Variants of a minibinder against a Bacillus negative regulator of genetic competence

Target, the negative regulator of genetic competence: MNIERLSKNTVKLSISFEELHEKGFAKKQMVEEDAFFWHELFEELIEEIEKRYHFAYDGPVAIEIHTLTEEEVTLIFTLDFLDNDDHTNDAIEELHAGWKREFTPFSIYKCTDFEEIIQLAQRIAKMRMVIPSRIFWKDPFYYVAVDYSQEGMKKNLEPVILEYAERSRLTIHYLEEYGKIIFSNKGIENVYKLL

Starting minibinder, 83 residues: SNDIYLIFPNFSFKEWLRIVLNLIFAARDFIKEERRKTGKPLTVLMRTPVFFNRKTGEILIRLDKKTIPKELLDRLIEYIEKQ

Predicted starting complex, target first:
């Protein structure tokens, strides 16, 4: 493993896949022990860089895959894009701030079969509820995005939804970019109306 | 520009590192498959920065929509879902 400082906030890491294997990193799926080694290594590397540069410890960390062959990978770590004149840092901060202001907290749920969404819609109709919701398709799942607008609504409703679907860590932003919208509003209600 | 910014909340530093490592191995698998198909070694220069905000637990991924291999994006999303 070779670590080289490129600038005050940038480090180049070069490592072979043979060395990764010798250190116990799994080829197809990380096990907890393999991830533990890399977690300690990268955490120490990031802390050393932050100490040397006197960065704010809560800023973003960029990882770029600079060069990749079958035998080795070269990564570039860039810490804390504090250069206010850096166009890349400004774009990231604008997106981050805009994303927080634009996104209300949608809870995202997924299922493989549209029949599950039909059954959910029937259940919600029997409960006499109307829920702000959107429905997407992204192969192989249907996604239901729910806006819990009232305090306590999530506590009462999420257990019902989970009888038909699973929680997803995806976001409304991802689904709008890469999914196909089926219903942009009142999604659960609109499914029921088709019945 | 066709740059897309995907933000995923509520990640720990450990989860972020797992995502990065899975991206590296997925990219190597892609290179191996391309060599198998073409018979030529491939060196990939990637500029897919993965950002982590340690204060908020947010992962930001900047993607060039036109150049990212769909298989790499799909693997990245699959790993995010599994955390």
């Amino acid at each position: 493993m070779n670590i080289e400082r490129l600038s005050k906030n940038t480090v180049k890491l070069s490592i072979s896949f043979e060395e990764l294997h010798e250190k116990g990193f799994a080829k197809k799926q990380m096990v907890e022990e393999d991830a533990f080694f890399w977690h300690e290594l990268f955490e120490e590397l990031i802390e050393e860089i932050e100490k040397r540069y006197h960065f704010a410890y809560d800023g973003p960390v960029a990882i770029e895959i600079h060069t990749l062959t079958e035998e080795e990978v070269t990564l570039i770590f860039t810490l804390d894009f504090l250069d206010n004149d850096d166009h890349t840092n400004d774009a990231i901060e604008e997106l981050h701030a805009g994303w927080k202001r634009e996104f209300t907290p949608f809870s995202i749920y997924k299922c493989t079969d549209f029949e599950e969404i039909i059954q959910l819609a029937q259940r919600i109709a029997k409960m006499r509820m109307v829920i702000p919701s959107r429905i997407f398709w992204k192969d192989p799942f249907y996604y239901v995005a729910v806006d819990y607008s009232q305090e306590g609504m999530k506590k009462n409703l999420e257990p019902v939804i989970l009888e038909y679907a699973e929680r997803s860590r995806l976001t409304i932003h991802y689904l709008e970019e890469y999914g196909k919208i089926i219903f942009s509003n009142k999604g659960i209600e609109n499914v029921y109306k088709l019945l | 520009s066709n740059d897309i910014y995907l933000i995923f909340p509520n990640f720990s530093f450990k989860e972020w590192l797992r995502i990065v490592l899975n991206l590296i191995f997925a990219a190597r698998d892609f290179i191996k498959e391309e060599r198998r198909k073409t018979g030529k070694p491939l060196t990939v220069l990637m500029r897919t920065p993965v950002f982590f905000n340690r204060k908020t637990g947010e992962i930001l991924i900047r993607l060039d929509k036109k150049t990212i291999p769909k298989e790499l994006l799909d693997r990245l999303i699959e790993y995010i879902e599994k955390q």

In the starting model, the binder's first helix lay along a largely hydrophobic target surface that included Phe17, Phe25, Met30, Trp38, Phe42 and Ile65. Its second strand paired with the target strand at Val61 and Ile63, while its first strand and second helix met the target region from Arg169 to Tyr178. All structures, and all judgments of whether an edit helped binding, were computed rather than measured. Each trial was built on and compared with the incumbent, the best design up to that point.

Trial 1 made the edit A26I in the binder's first helix, where the alanine had no lasting contact with the target. Computed binding went up sharply, and the variant became the incumbent. The isoleucine made no lasting contact either, although the binder's first strand adjusted, bringing Ile4 against target Tyr174 and Leu6 against target Leu170. The contacts do not explain so large a gain; better packing within the binder is one possibility.

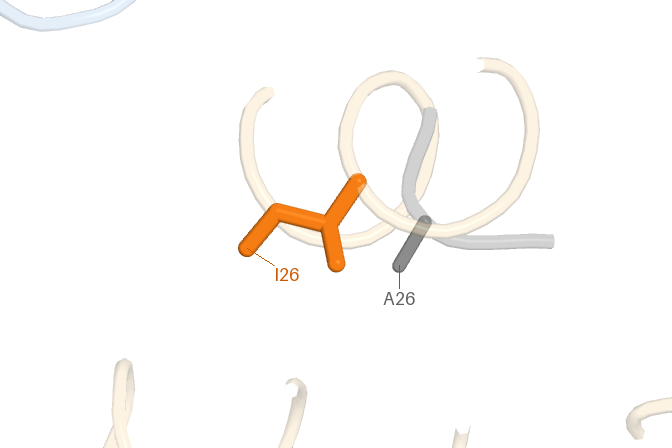
A26I, with the old side chain gray and the new one orange; target residues, blue in close-ups, are too distant to appear here. Throughout, dashed lines are the polar contacts of just the one model drawn; the text follows the consensus of the predictions, so the two can differ.

Trial 2 combined Y5D, I24R, V44M and F52M. Binder Tyr5 had hydrogen-bonded to target Arg101, Ile24 had nestled among target Phe17, Ile65 and Val73, and Val44 and Phe52 had made backbone hydrogen bonds to target Leu68 and Val61. The variant scored far below the incumbent, and its placement on the target could not be modelled reliably. A charge in the hydrophobic pocket around binder position 24 was a plausible cause, though not an isolated one.

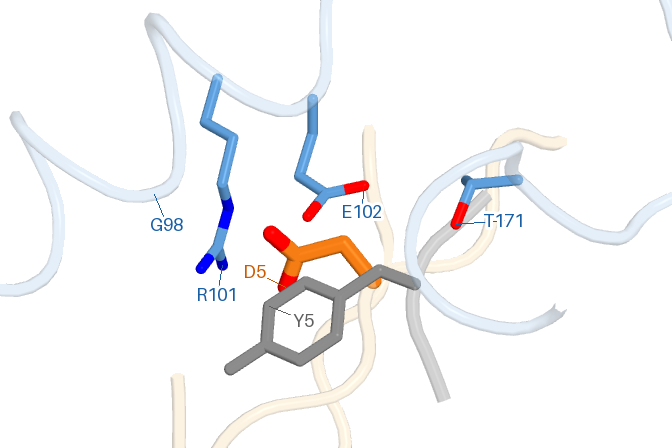
Y5D beside target Gly98, Arg101, Glu102 and Thr171.

Trial 3 introduced F8W, F25I and R35Q. Binder Phe8 had touched target Arg169, binder Phe25 had rested on target Phe17 and Met30, and Arg35 had formed a salt bridge with target Glu70. The set was predicted to improve binding and was carried forward. The tryptophan spread across target Arg167 to Arg169, the isoleucine met target Phe25 and Lys28, and the glutamine stayed against Glu70. Binder Asn22 also gained a hydrogen bond to the backbone of target Met30. A smaller residue at 25 may have let that loop settle closer, but no single edit could be credited.

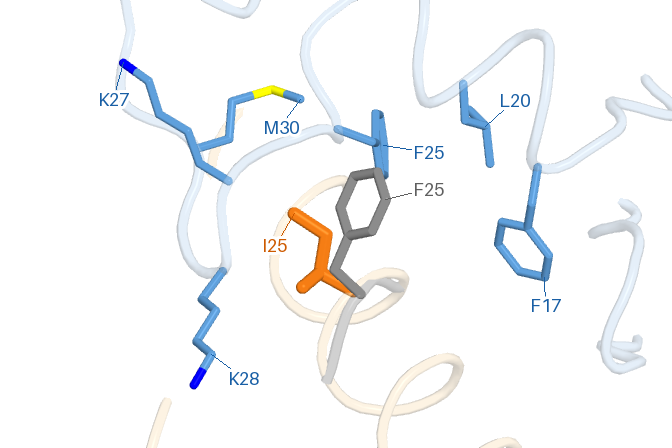
F25I among target Phe17, Phe25, Lys28 and Met30.

Trial 4 tested I7F in the first strand, where the isoleucine touched target Phe103 and shared a backbone hydrogen bond with target Arg169. Computed binding held about level, and the incumbent stayed. Phenylalanine kept both interactions, suggesting that either hydrophobic side chain served.

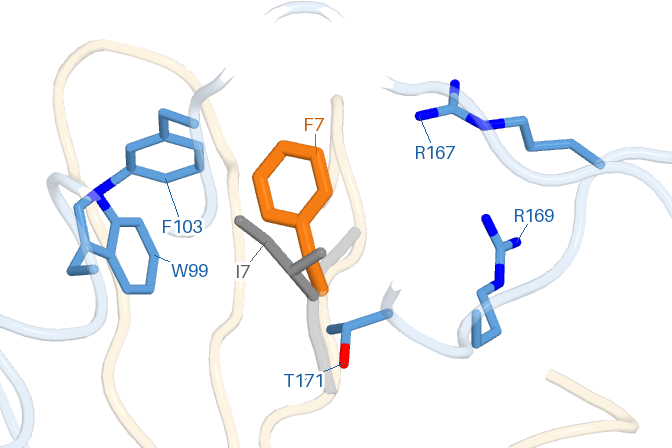
I7F near target Trp99, Phe103 and Arg169.

Trial 5 comprised N22T, I31Q, L45P and R54A. Binder Asn22 had held the target's Met30 backbone, Ile31 had covered target Leu68 to Glu70, and Leu45 had grazed target His66 and Thr67. Arg54, in a binder loop, had paired with target Glu50 and hydrogen-bonded to the backbone of target Tyr57 and Gly59. Computed binding went down steeply. The binder shifted, the threonine lost Met30, and the glutamine retained only Leu68. The alanine made a backbone bond to Gly59 but could not replace the salt bridge. Lost polar anchors probably contributed, as may the proline's restriction of the backbone.

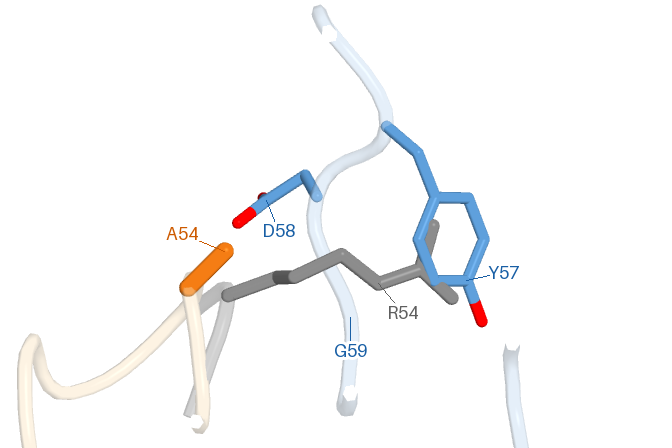
R54A by target Tyr57, Asp58 and Gly59, with the old binder laid onto the new pose.

Trial 6 made I7F, W8L, Q35R and F51V. Binder Ile7 had contacted target Phe103, Trp8 the target's Arg167 to Arg169, Gln35 its Glu70, and Phe51 its Ala62, Leu95 and Trp99. This variant scored above the incumbent and replaced it. Phe7 kept Phe103, Leu8 touched only Arg169, Arg35 restored the salt bridge, and Val51 kept Ala62 and Leu95. Large aromatics thus appeared unnecessary at 8 and 51, and valine generally suits a strand. I7F alone had been neutral, but the source of the gain remained unresolved.

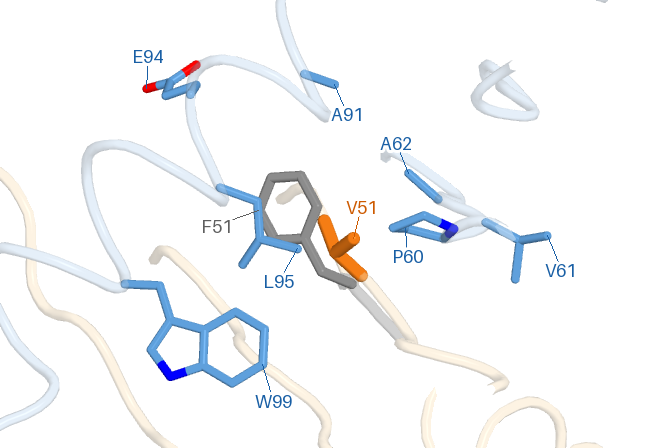
F51V facing target Ala62, Leu95 and Trp99.

Trial 7 joined I25F, R28E, P41K and V44T. Binder Ile25 had lain against target Phe25, Lys28 and Met30, and Arg28 had touched target Phe17 and bonded to the target's Phe25 backbone. In the binder's loop, Pro41 had brushed target Glu70 and Val44 had paired with target Leu68. Predicted binding was essentially unchanged, and the edits were not kept. The phenylalanine turned to target Leu20, His21 and Val31, the glutamate hydrogen-bonded to His21, and the lysine remained peripheral. Threonine preserved the Leu68 bond, which uses only backbone atoms. New contacts may have offset those lost.

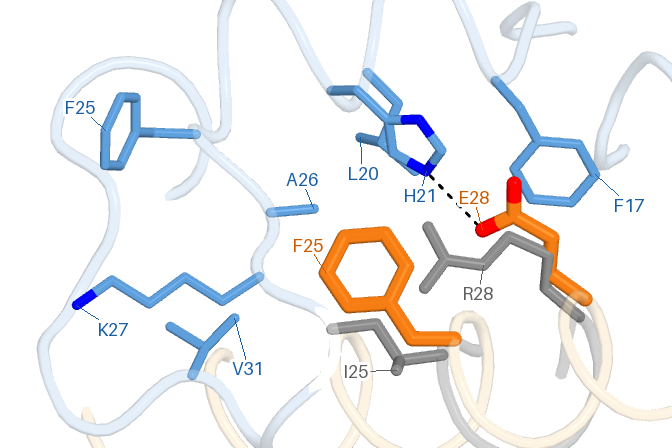
I25F and R28E with target Phe17, Leu20, His21, Phe25 and Val31.

In trial 8, R35Y replaced the first-helix arginine that paired with target Glu70. The variant scored about level with the incumbent, which was retained. Tyrosine leaned on Glu70 instead, so the salt bridge appeared replaceable.

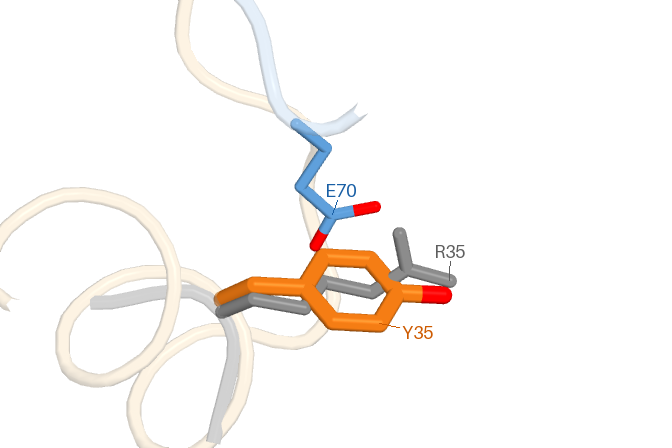
R35Y next to target Glu70.

Trial 9 made V51I in the second strand, where valine touched target Ala62 and Leu95. Computed binding hardly moved, and valine stayed. Isoleucine contacted only Leu95, but as another branched hydrophobic residue it probably filled much the same role.

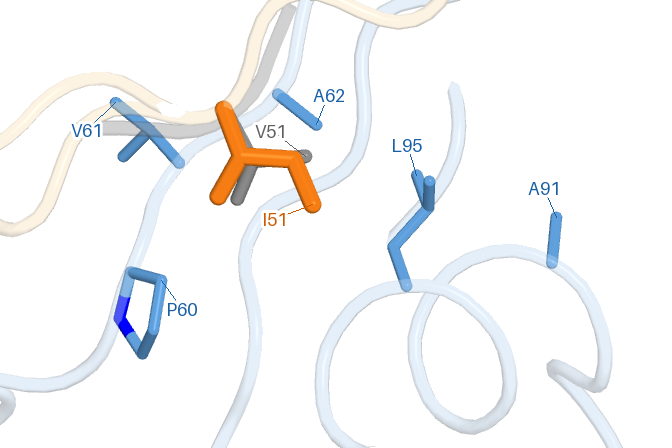
V51I near target Ala62, Ala91 and Leu95.

Trial 10 combined R18K, N22K, I25F and N53D. Binder Arg18, Asn22 and Ile25 had all engaged the target loop from Phe25 to Val31, and Asn53 had rested on target Trp99. The edits were predicted to impair binding. Both lysines lost the loop, the phenylalanine moved to target Phe17 and Trp38, and the aspartate left Trp99. Binder Leu21 also parted from target Phe25 and Met30, so a loosened hold on the loop was one likely contributor.

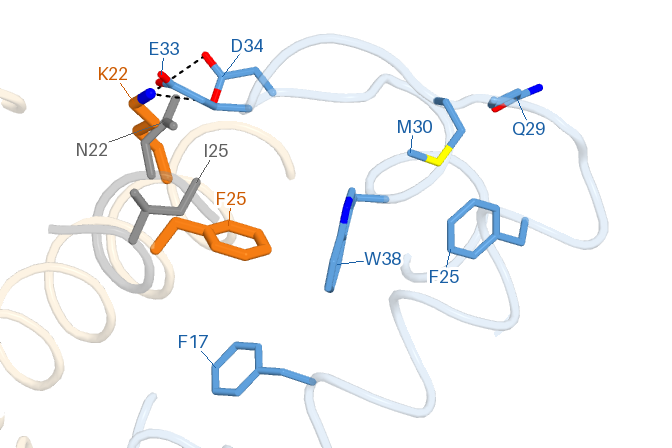
I25F and N22K with target Phe17, Phe25, Gln29, Met30 and Trp38.

Trial 11 tested R62K in the third strand, at an arginine salt-bridged to target Glu94. No appreciable change in binding was predicted, and the incumbent stood. Lysine, carrying the same charge, formed the same bridge.

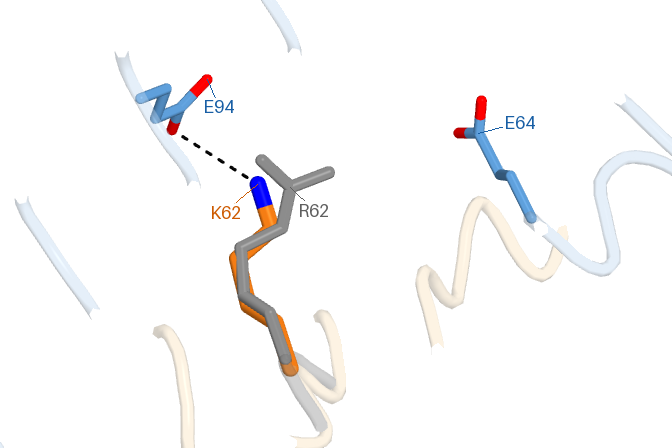
R62K near target Glu64 and Glu94.

Trial 12 introduced R35A, M46F, T48F and K65R. Binder Arg35 had paired with target Glu70, and Lys65 had skimmed target Tyr178. Binder Met46 had touched target Ile65 and Leu68, and it and Thr48 had made backbone hydrogen bonds to target His66 and Ile65, respectively. Computed binding went down. Both backbone bonds and the Glu70 bridge disappeared, although the new arginine paired with target Glu177. The bulky rings may have disturbed pairing along the edge of the target strand.

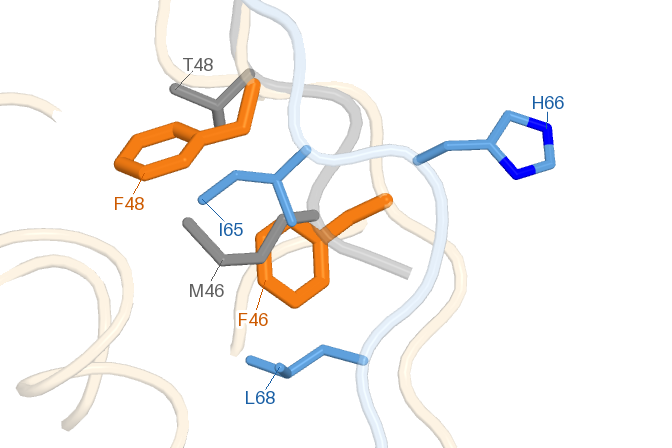
M46F and T48F beside target Ile65, His66 and Leu68.

Trial 13 comprised I25R, D29N, N53T and I77Y. Binder Ile25 had sat against target Phe25, Lys28 and Met30, Asp29 had grazed that lysine, Asn53 had touched target Trp99, and Ile77 had no stable target partner. The variant scored below the incumbent. The arginine only brushed target Glu33 to Ala35, Asn29 made no lasting contact, and the threonine lost Trp99. These losses apparently outweighed the tyrosine's new packing against target Leu170 and Tyr174.

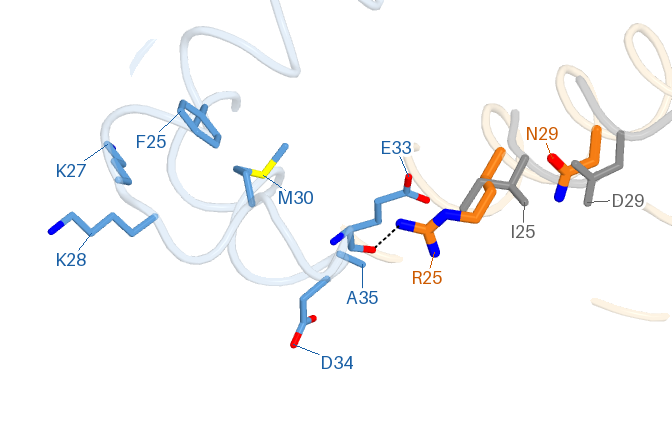
I25R and D29N with target Phe25, Lys28, Met30 and Glu33 to Ala35.

Trial 14 made I24D, N53V and K65N. Binder Ile24 had filled a pocket of target Phe25, Ile65, Val73 and Leu75, Asn53 had met target Trp99, and Lys65 had just reached target Tyr178. The set was predicted to impair binding severely. The binder shifted and the aspartate lost the pocket, while the valine found target Phe103 and the new asparagine bonded to Tyr178. As with I24R, the cost of burying a charge was a likely explanation, though both came with other edits.

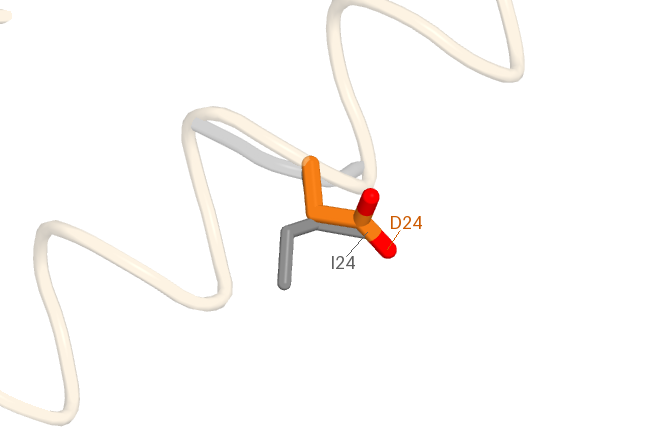
I24D, with the old binder laid onto the new pose and no target residue near enough to draw.

In trial 15, R62P replaced the binder arginine that bridged to target Glu94. Computed binding stayed about the same, and the edit was not adopted. Proline touched target Leu95 instead, implying that this salt bridge was also dispensable.

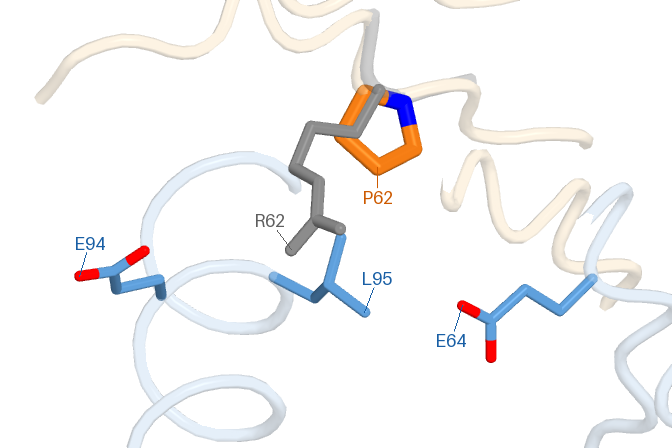
R62P near target Glu64, Glu94 and Leu95.

Trial 16 tested E81K in the second helix, where the glutamate paired with target Lys110 and touched target Leu170. The variant scored on a par with the incumbent and did not displace it. Lysine made only glancing contact with target Arg169 and Leu170. The original pair probably added little, as is common for surface salt bridges.

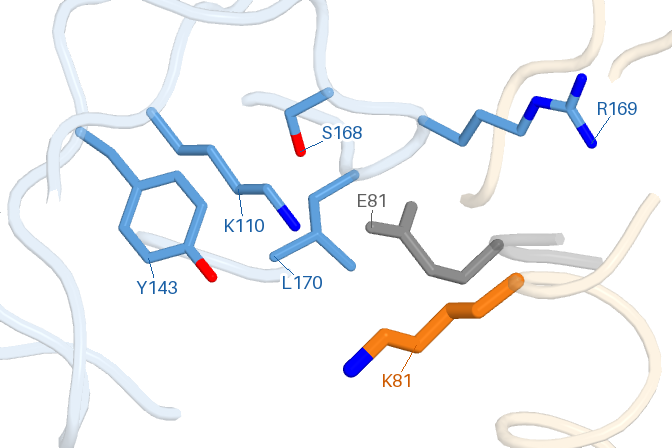
E81K with target Lys110, Arg169 and Leu170.

Trial 17 combined I25F, F52Y and N53D. Binder Ile25 had contacted target Phe25, Lys28 and Met30, Phe52 had paired with target Val61, and Asn53 had lain on target Trp99. Predicted binding fell. The new phenylalanine met target Phe17, Met30 and Trp38, the tyrosine preserved the Val61 contacts, and the aspartate exchanged Trp99 for a salt bridge with target Lys100. Because I25F had been tolerated in trial 7, suspicion fell on N53D, although the accompanying edits differed.

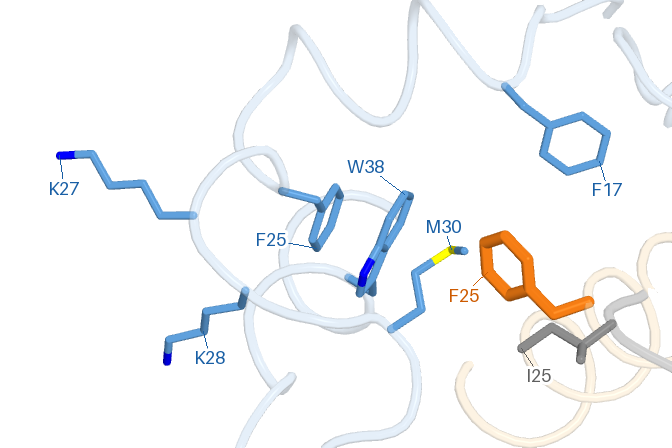
I25F among target Phe17, Phe25, Lys28, Met30 and Trp38.

Trial 18 introduced F11P, F13Y, R18Y and L73A. Binder Phe11 had brushed target Arg169, Phe13 had touched target Glu43 and Ile46, Arg18 had met target Val31, and Leu73 had no persistent target contact. The variant scored below the incumbent. Tyr13 kept only Ile46, Tyr18 moved to target Met30 and Glu32, and neither Pro11 nor Ala73 engaged the target. The binder's first strand also lost contacts with target Phe103 and Arg169, perhaps because the proline or the alanine disturbed the binder's own fold.

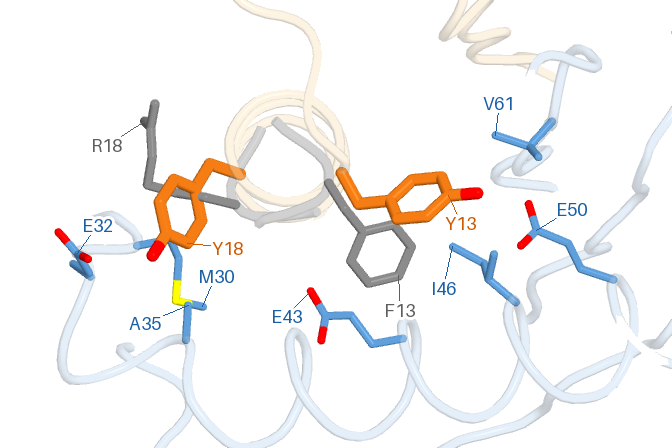
F13Y and R18Y with target Met30, Glu32, Glu43 and Ile46.

The best design overall was that of trial 6, which carried I7F, F8L, F25I, A26I and F51V relative to the start and scored far above it.

Final sequence: SNDIYLFLPNFSFKEWLRIVLNLIIIARDFIKEERRKTGKPLTVLMRTPVVFNRKTGEILIRLDKKTIPKELLDRLIEYIEKQ

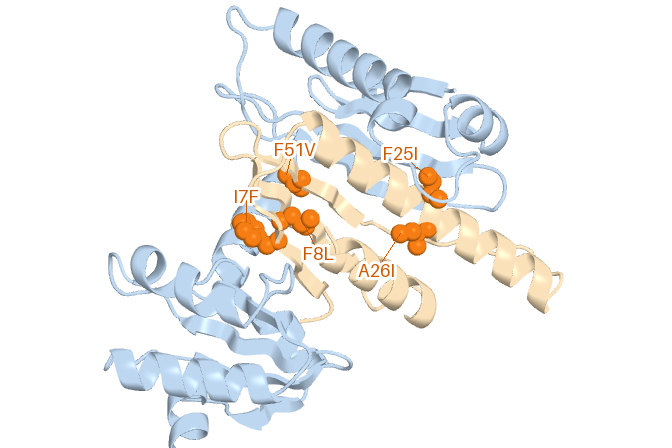
The final complex, with the target pale blue, the binder pale orange and side chains that differ from the start as orange spheres.

Overall, the predictions favored a hydrophobic face on the binder's first helix, with Phe13, Trp16, Leu17, Val20, Leu21 and Ile24 against the target's helices and strands. Both variants with a charge at 24 fared much worse. Isoleucine at 26, off the interface, gave the only gain traceable to one edit. Binder Asn22 and Ile25 held the target loop around Met30 through a hydrogen bond and aliphatic packing, although phenylalanine at 25 was tolerated in one combination.

The predictions also favored intact backbone pairing between binder residues 44 to 52 and target Val61 to Leu68, followed by binder Asn53 against target Trp99 and binder Arg54 against target Glu50. Placing aromatics at both 46 and 48, or replacing Asn53 or Arg54, accompanied lower computed binding, always alongside other edits. Hydrophobic residues of moderate size sufficed at binder positions 7, 8 and 51, and the salt bridges at 35, 62 and 81 could each be given up with little predicted effect.